A minibinder against a DUF2794 domain-containing protein

The surface that the binder covers on this DUF2794 domain-containing protein, from Alphaproteobacteria, consists of a helix, the exposed edge of a strand and the loop residues nearby. It mixes aliphatic and aromatic side chains with arginines and aspartates.

The target sequence is: MSHMNVTRKQTKAFYFSRAELSVILSAYATRVANSDWRDYALDHIANCAIFSIFRHTHEQPLFTIEKHRQKGKDKALFMLRDRQKILFKGTKLSDLISYLHRLPRLVK

The starting binder, 94 residues long, is: NYEKYLKEVVEILEELLEKYFEKIDKKLKKLPKDDPKAKKARKLFEKVKKDNYKKLKEFAEKNKKKPGTIRGEPFDDDSEDYQELQRLLKELLQ

Structure prediction before any mutation:
Amino acid sequence: MSHMNVTRKQTKAFYFSRAELSVILSAYATRVANSDWRDYALDHIANCAIFSIFRHTHEQPLFTIEKHRQKGKDKALFMLRDRQKILFKGTKLSDLISYLHRLPRLVK
Amino acid sequence: NYEKYLKEVVEILEELLEKYFEKIDKKLKKLPKDDPKAKKARKLFEKVKKDNYKKLKEFAEKNKKKPGTIRGEPFDDDSEDYQELQRLLKELLQ
Repeated sequence: MSHMNVTRKQTKAFYFSRAELSVILSAYATRVANSDWRDYALDHIANCAIFSIFRHTHEQPLFTIEKHRQKGKDKALFMLRDRQKILFKGTKLSDLISYLHRLPRLVK
Repeated sequence: NYEKYLKEVVEILEELLEKYFEKIDKKLKKLPKDDPKAKKARKLFEKVKKDNYKKLKEFAEKNKKKPGTIRGEPFDDDSEDYQELQRLLKELLQ
């Protein structure tokens, strides 16, 4: 009886992969040079990784990029939010980043 | 593991800086070696590099001391030196 006491991924913090971080941080770095994005926060909670973008050292983010674990599915769900409204949903982070690049600068 | 995650973030940011600086280095190599403005741009570039790597190190140390949320400004792309470098590059490269 060597039941693998396995390895079911349980409710541990859910992370961006290194590849996903590279894409997100690269997009952030590119936009900082030409935008009001000055600060960011990277959080991880059960079933969700969150990258928040701030205009200034405000408490409320301008945008969040979220990676959600999907129940019963292999692919995570990526969301882009503006305050409390979902601007993009999809399973490909590259599509989210493309959408983000097409947004006008916040208020122009 | 927070410490491992922070290390990955800092490594990615450092890689981004290196790639960005490689692009600037290539632009500077196209400039006439004896042009006073080109010499000024190269001198500013070295200072900008030093300052940004220092800021990234400070970002890493700050976040190591306060585990939890990785936060802050890892680069200094808003400094007077950076802005002057960009102005010189634009002028010299048309």

The binder's first helix lays Ile12, Leu13 and Leu16 against the target helix around Leu25, while its Glu11 and Glu15 form salt bridges with target Arg18. A short binder strand, Ile70 to Gly72, pairs with the backbone of target Tyr40 and Leu42. All structures and binding effects described here come from computer prediction, not from experiment. Each mutant is built on and compared with the baseline, the best design so far.

With leucine in place of Tyr5, in the binder's first helix, predicted binding is essentially unchanged. The tyrosine rests against target Tyr15, Leu21, Leu42 and His44 and hydrogen-bonds to the histidine. Leucine reaches only His44, so the ring's wider contacts seem dispensable. The baseline keeps tyrosine.

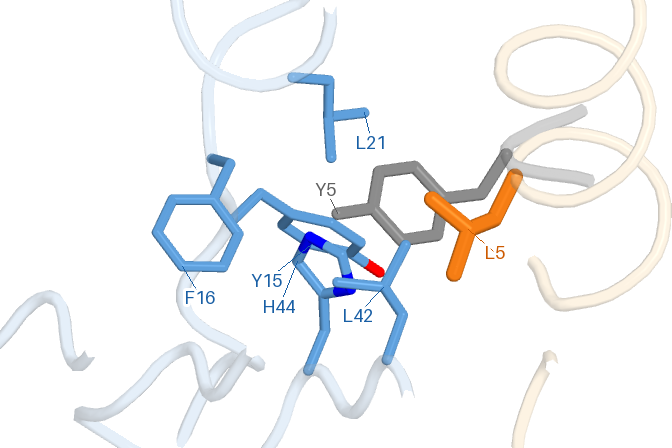
Leucine in place of Tyr5 near target Tyr15, Leu21, Leu42 and His44, with the old side chain gray, the new one orange and target residues blue. Only one of the repeated predictions is pictured each time, with dashes for its possible hydrogen bonds; the text goes by what most predictions agree on, which may be fewer bonds.

Lysine in place of Leu13, with leucine in place of Pro74, is predicted to bind about as well as the baseline. Helix position 13 trades nonpolar contact with target Leu25 for a hydrogen bond to target Tyr40, and loop position 74 moves from Tyr40 to target Tyr28 and Ala29. Some contacts with the target strand disappear, so gains and losses may cancel. Neither mutation is kept.

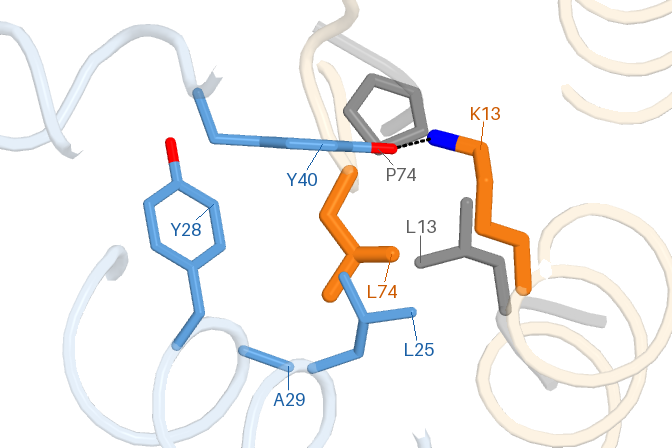
Lys13 and Leu74 with target Leu25, Tyr28, Ala29 and Tyr40.

Methionine in place of Tyr5 and glutamine in place of Glu11 together leave predicted binding where it was. The flexible methionine still covers target Tyr15, Leu42 and His44, while glutamine replaces the salt bridge to target Arg18 with a hydrogen bond. A neutral partner may suffice there because binder Glu15 still supplies a charge. The baseline stands.

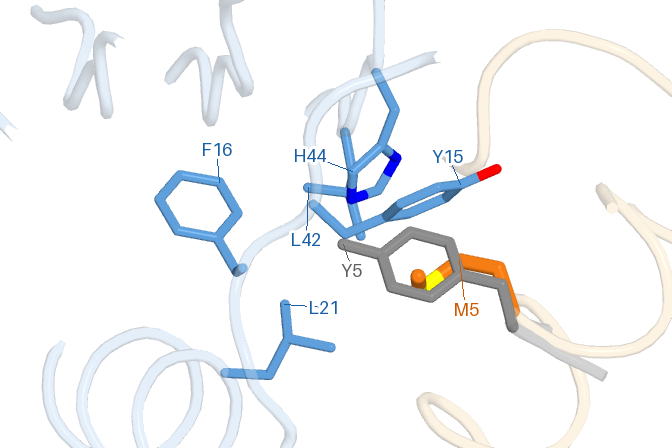
Methionine in place of Tyr5, beside target Tyr15, Leu21, Leu42 and His44.

A mutant with valine in place of Tyr5 and tyrosine in place of Thr69 also shows no clear change in predicted binding. Valine touches only target His44. Tyr69, just before the binder strand, lies on target Ala41 and Asp43 as threonine does, but without the hydrogen bond to Asp43. Both sites appear tolerant of size, and the pair is set aside.

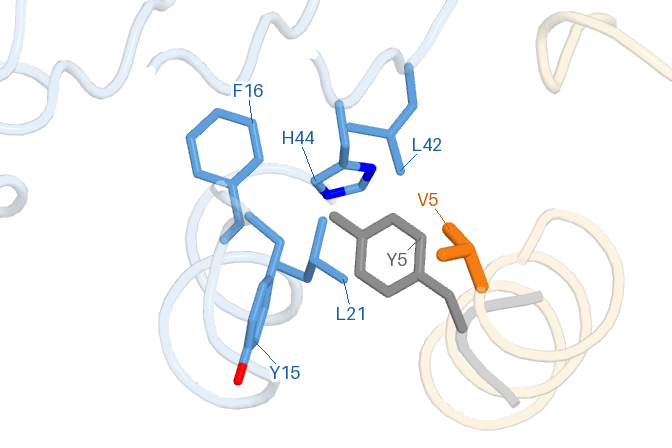
Valine in place of Tyr5, with target Tyr15, Leu21, Leu42 and His44.

Leucine in place of Gly68 makes no appreciable difference to predicted binding. This loop glycine grazes target Leu42, and the leucine merely brushes target His44, while binder Tyr5 loses contact with Leu42. The added bulk apparently finds no pocket to fill, and glycine stays.

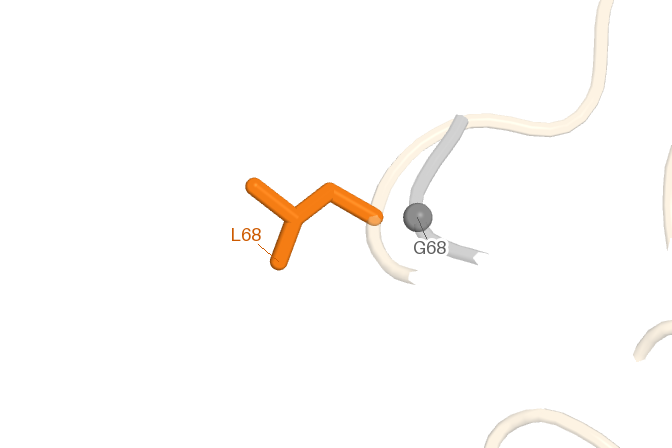
Leucine in place of Gly68, with no target residue close enough to be drawn.

With glutamine in place of Asp78, the binder is predicted to bind more tightly. Both side chains sit in the loop after the binder strand and make only glancing contact with target Arg38, so the contacts do not explain the gain. Removing a charge from this acidic loop may ease internal repulsion. The mutant becomes the baseline.

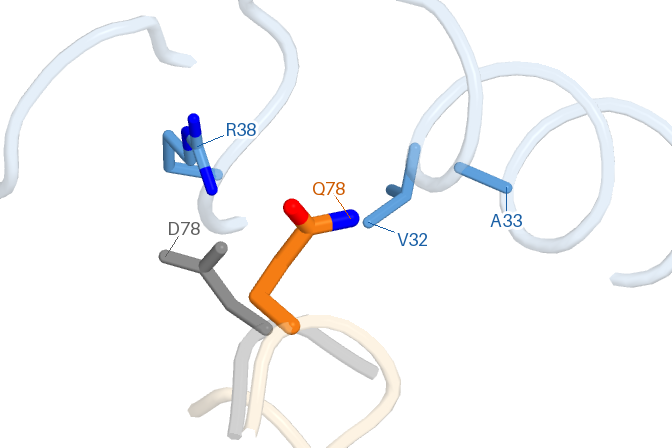
Glutamine in place of Asp78, near target Val32, Ala33 and Arg38.

Alanine in place of Leu16 gives a mutant predicted to bind more weakly. Leucine extends from the first helix onto target Leu25 and Ser26, whereas alanine makes no lasting contact. Binder Arg71 and Gln78 pick up contacts elsewhere, but these seemingly cannot replace the buried nonpolar surface between the helices. The mutation is dropped.

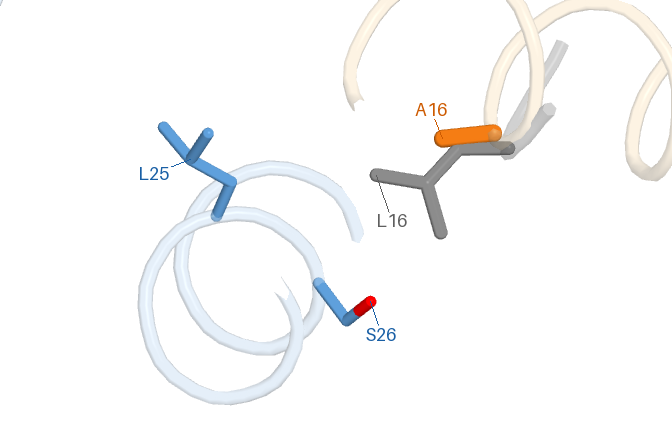
Alanine in place of Leu16, opposite target Leu25 and Ser26.

Aspartate in place of Phe75, combined with threonine in place of Asp77, is predicted to bind more tightly. Neither loop position does much directly: Asp75 gives up phenylalanine's faint contact with target Ala29, and Thr77, like the aspartate before it, only skims target Val32. Binder Pro74, however, settles against target Val32 and Arg38, while binder Tyr5 and Ile70 ease off target Leu42 and binder Phe59 leaves target Tyr40. A better seated loop may be responsible, though neither mutation can be credited alone. Both enter the baseline.

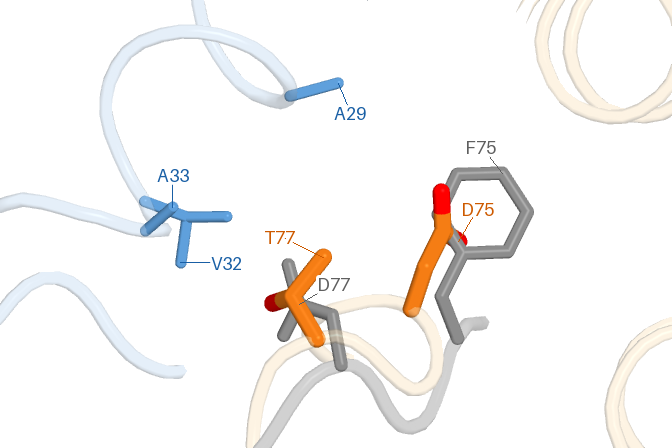
Asp75 and Thr77 with target Ala29, Val32 and Ala33.

When lysine in place of Ile70 accompanies isoleucine in place of Arg71, the binder is predicted to bind more weakly. Its pose shifts. Position 70 loses its backbone hydrogen bond with target Leu42 and lies against target Asp39 and Phe54, while Ile71 pairs with target Tyr40, which the arginine hardly reaches. Binder Thr69 leaves target Ala41 and Asp43. The strand seems to slip into a less favorable register, and the baseline is retained.

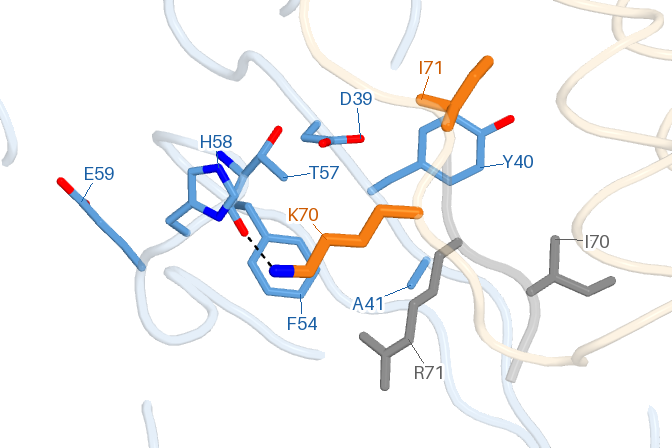
Lys70 and Ile71 near target Asp39, Tyr40, Ala41 and Phe54, with the old binder laid onto the new pose.

Leucine in place of Arg71, with alanine in place of Pro74, has little effect on predicted binding. Leucine rests on target Ala41, so the arginine's charge appears unnecessary. Alanine loses proline's contact with target Val32 but forms backbone hydrogen bonds with target Tyr28 and Arg38; unlike proline, it has an amide hydrogen to donate. Neither mutation is adopted.

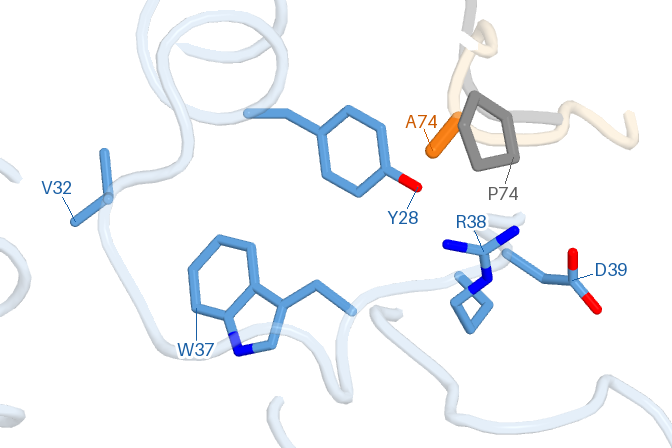
Alanine in place of Pro74, among target Tyr28, Val32 and Arg38.

Predicted binding holds steady with valine in place of Thr69. Valine has threonine's shape without its hydroxyl, so it keeps contact with target Ala41 and Asp43 but cannot hydrogen-bond to the aspartate. Binder Tyr5 and Ile70 regain contact with target Leu42. As with tyrosine here, the hydrogen bond seems optional. Threonine remains.

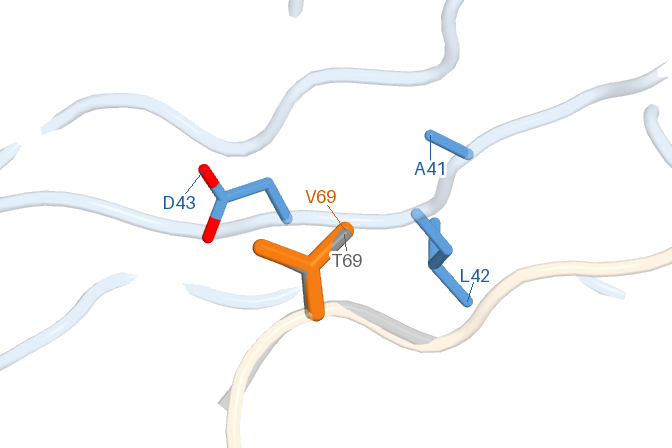
Valine in place of Thr69, beside target Ala41, Leu42 and Asp43.

With threonine in place of Ile70, the mutant is predicted to bind much more weakly. The backbone hydrogen bond with target Leu42 survives, and although binder Thr69 loses contact with target Ala41, the contacts hardly account for so large a loss. A smaller, polar side chain may support the strand poorly against the binder's own core or the nonpolar Leu42. Isoleucine is retained.

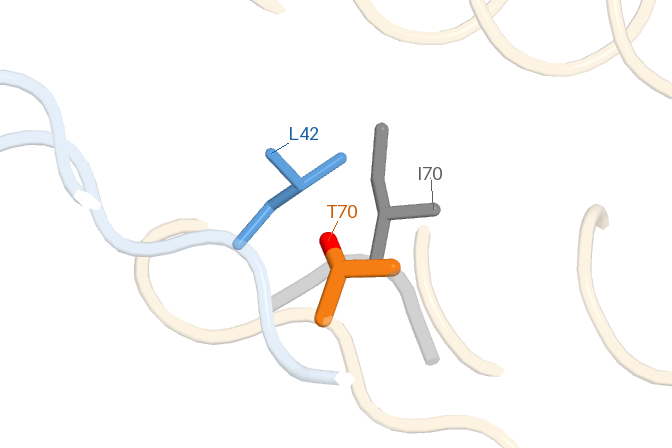
Threonine in place of Ile70, next to target Leu42.

Threonine in place of Leu13, together with isoleucine in place of Leu16, is predicted to bind more tightly. Thr13 largely withdraws from target Leu25, while Ile16 preserves the contacts with target Leu25 and Ser26, and binder Tyr5 returns to target Leu42. The helices may fit together better, but the two contributions cannot be separated. This mutant is the new baseline.

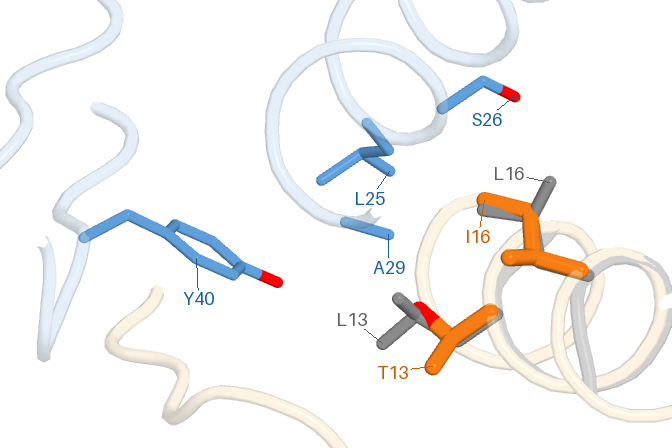
Thr13 and Ile16 with target Leu25, Ser26, Ala29 and Tyr40.

Arginine in place of Glu73 and proline in place of Glu80 leave the predicted affinity about level. In the loop, Glu73 lies near target Asp39 and Arg73 near target Arg38, so one like-charge pairing replaces another. Position 80, in the binder's third helix, stays clear of the target either way. Neither mutation is carried forward.

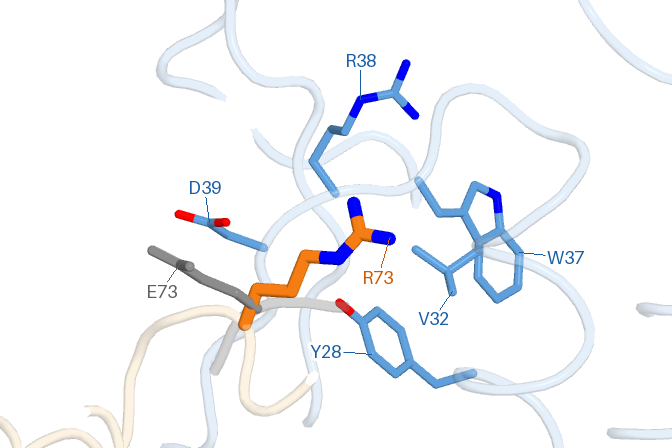
Arginine in place of Glu73, near target Arg38 and Asp39.

A mutant carrying tryptophan in place of Tyr20 and leucine in place of Ile70 is predicted to bind more weakly. Tryptophan, on the first helix, leans on target Ala29, which tyrosine only grazes. Leu70 keeps both the backbone bond and the side-chain contact with target Leu42, although binder Tyr5 loses that residue. The strand may prefer isoleucine's branching near the backbone, but the bulky tryptophan could equally be at fault. The pair is discarded.

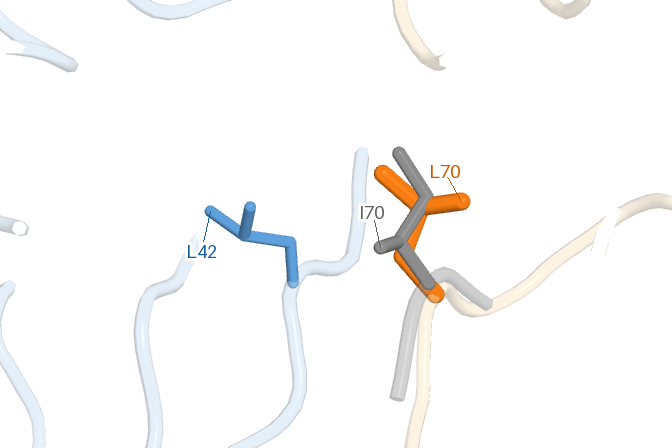
Leucine in place of Ile70, against target Leu42.

Alanine in place of Asn52, with glutamate in place of Pro74, is predicted to bind much as the baseline does. Position 52, in the second helix, has no persistent target contact in either form. Glu74 keeps proline's contacts with target Val32 and Arg38 and adds a backbone hydrogen bond with Arg38, without evident benefit. The baseline is unchanged.

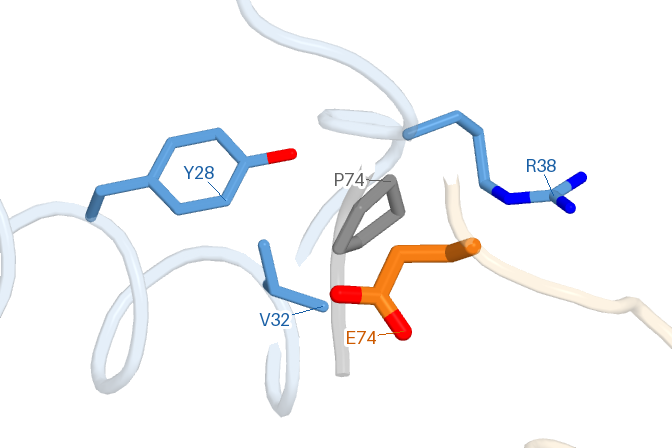
Glutamate in place of Pro74 near target Tyr28, Val32 and Arg38, with the old binder laid onto the new pose.

The best design overall carries Thr13, Ile16, Asp75, Thr77 and Gln78. It is predicted to bind much more tightly than the starting binder, through a confidently modelled interface.

Its sequence is: NYEKYLKEVVEITEEILEKYFEKIDKKLKKLPKDDPKAKKARKLFEKVKKDNYKKLKEFAEKNKKKPGTIRGEPDDTQSEDYQELQRLLKELLQ

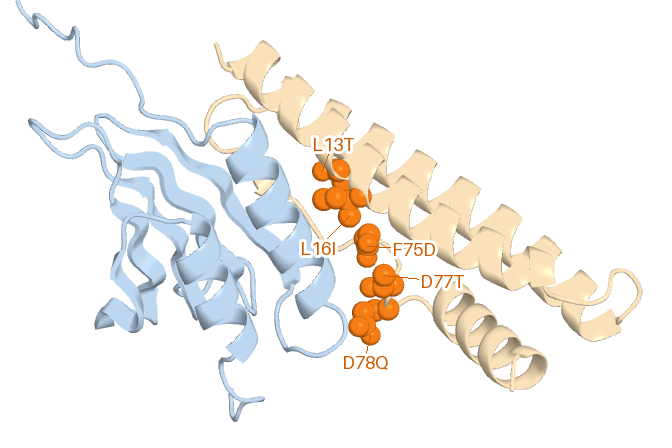
The whole final complex, target pale blue and binder pale orange, with side chains that differ from the start as orange spheres.

The predictions favor a binder that holds both the target helix and the strand edge. On the helix, they favor a sizeable aliphatic residue at binder position 16, over target Leu25 and Ser26. Binder Ile12 and Glu15, the latter paired with target Arg18, persist beside it but are untested. On the strand, they favor isoleucine at binder position 70, with backbone pairing to target Leu42 and, through binder Gly72, to target Tyr40. In the following loop, they favor Gln78 and the combination of Asp75 with Thr77. Binder positions 5, 69 and 74 accept varied side chains, and extra hydrogen bonds from position 74 bring no predicted gain. The changes to avoid are shrinking position 16 to alanine, making position 70 polar, and shifting the strand out of register.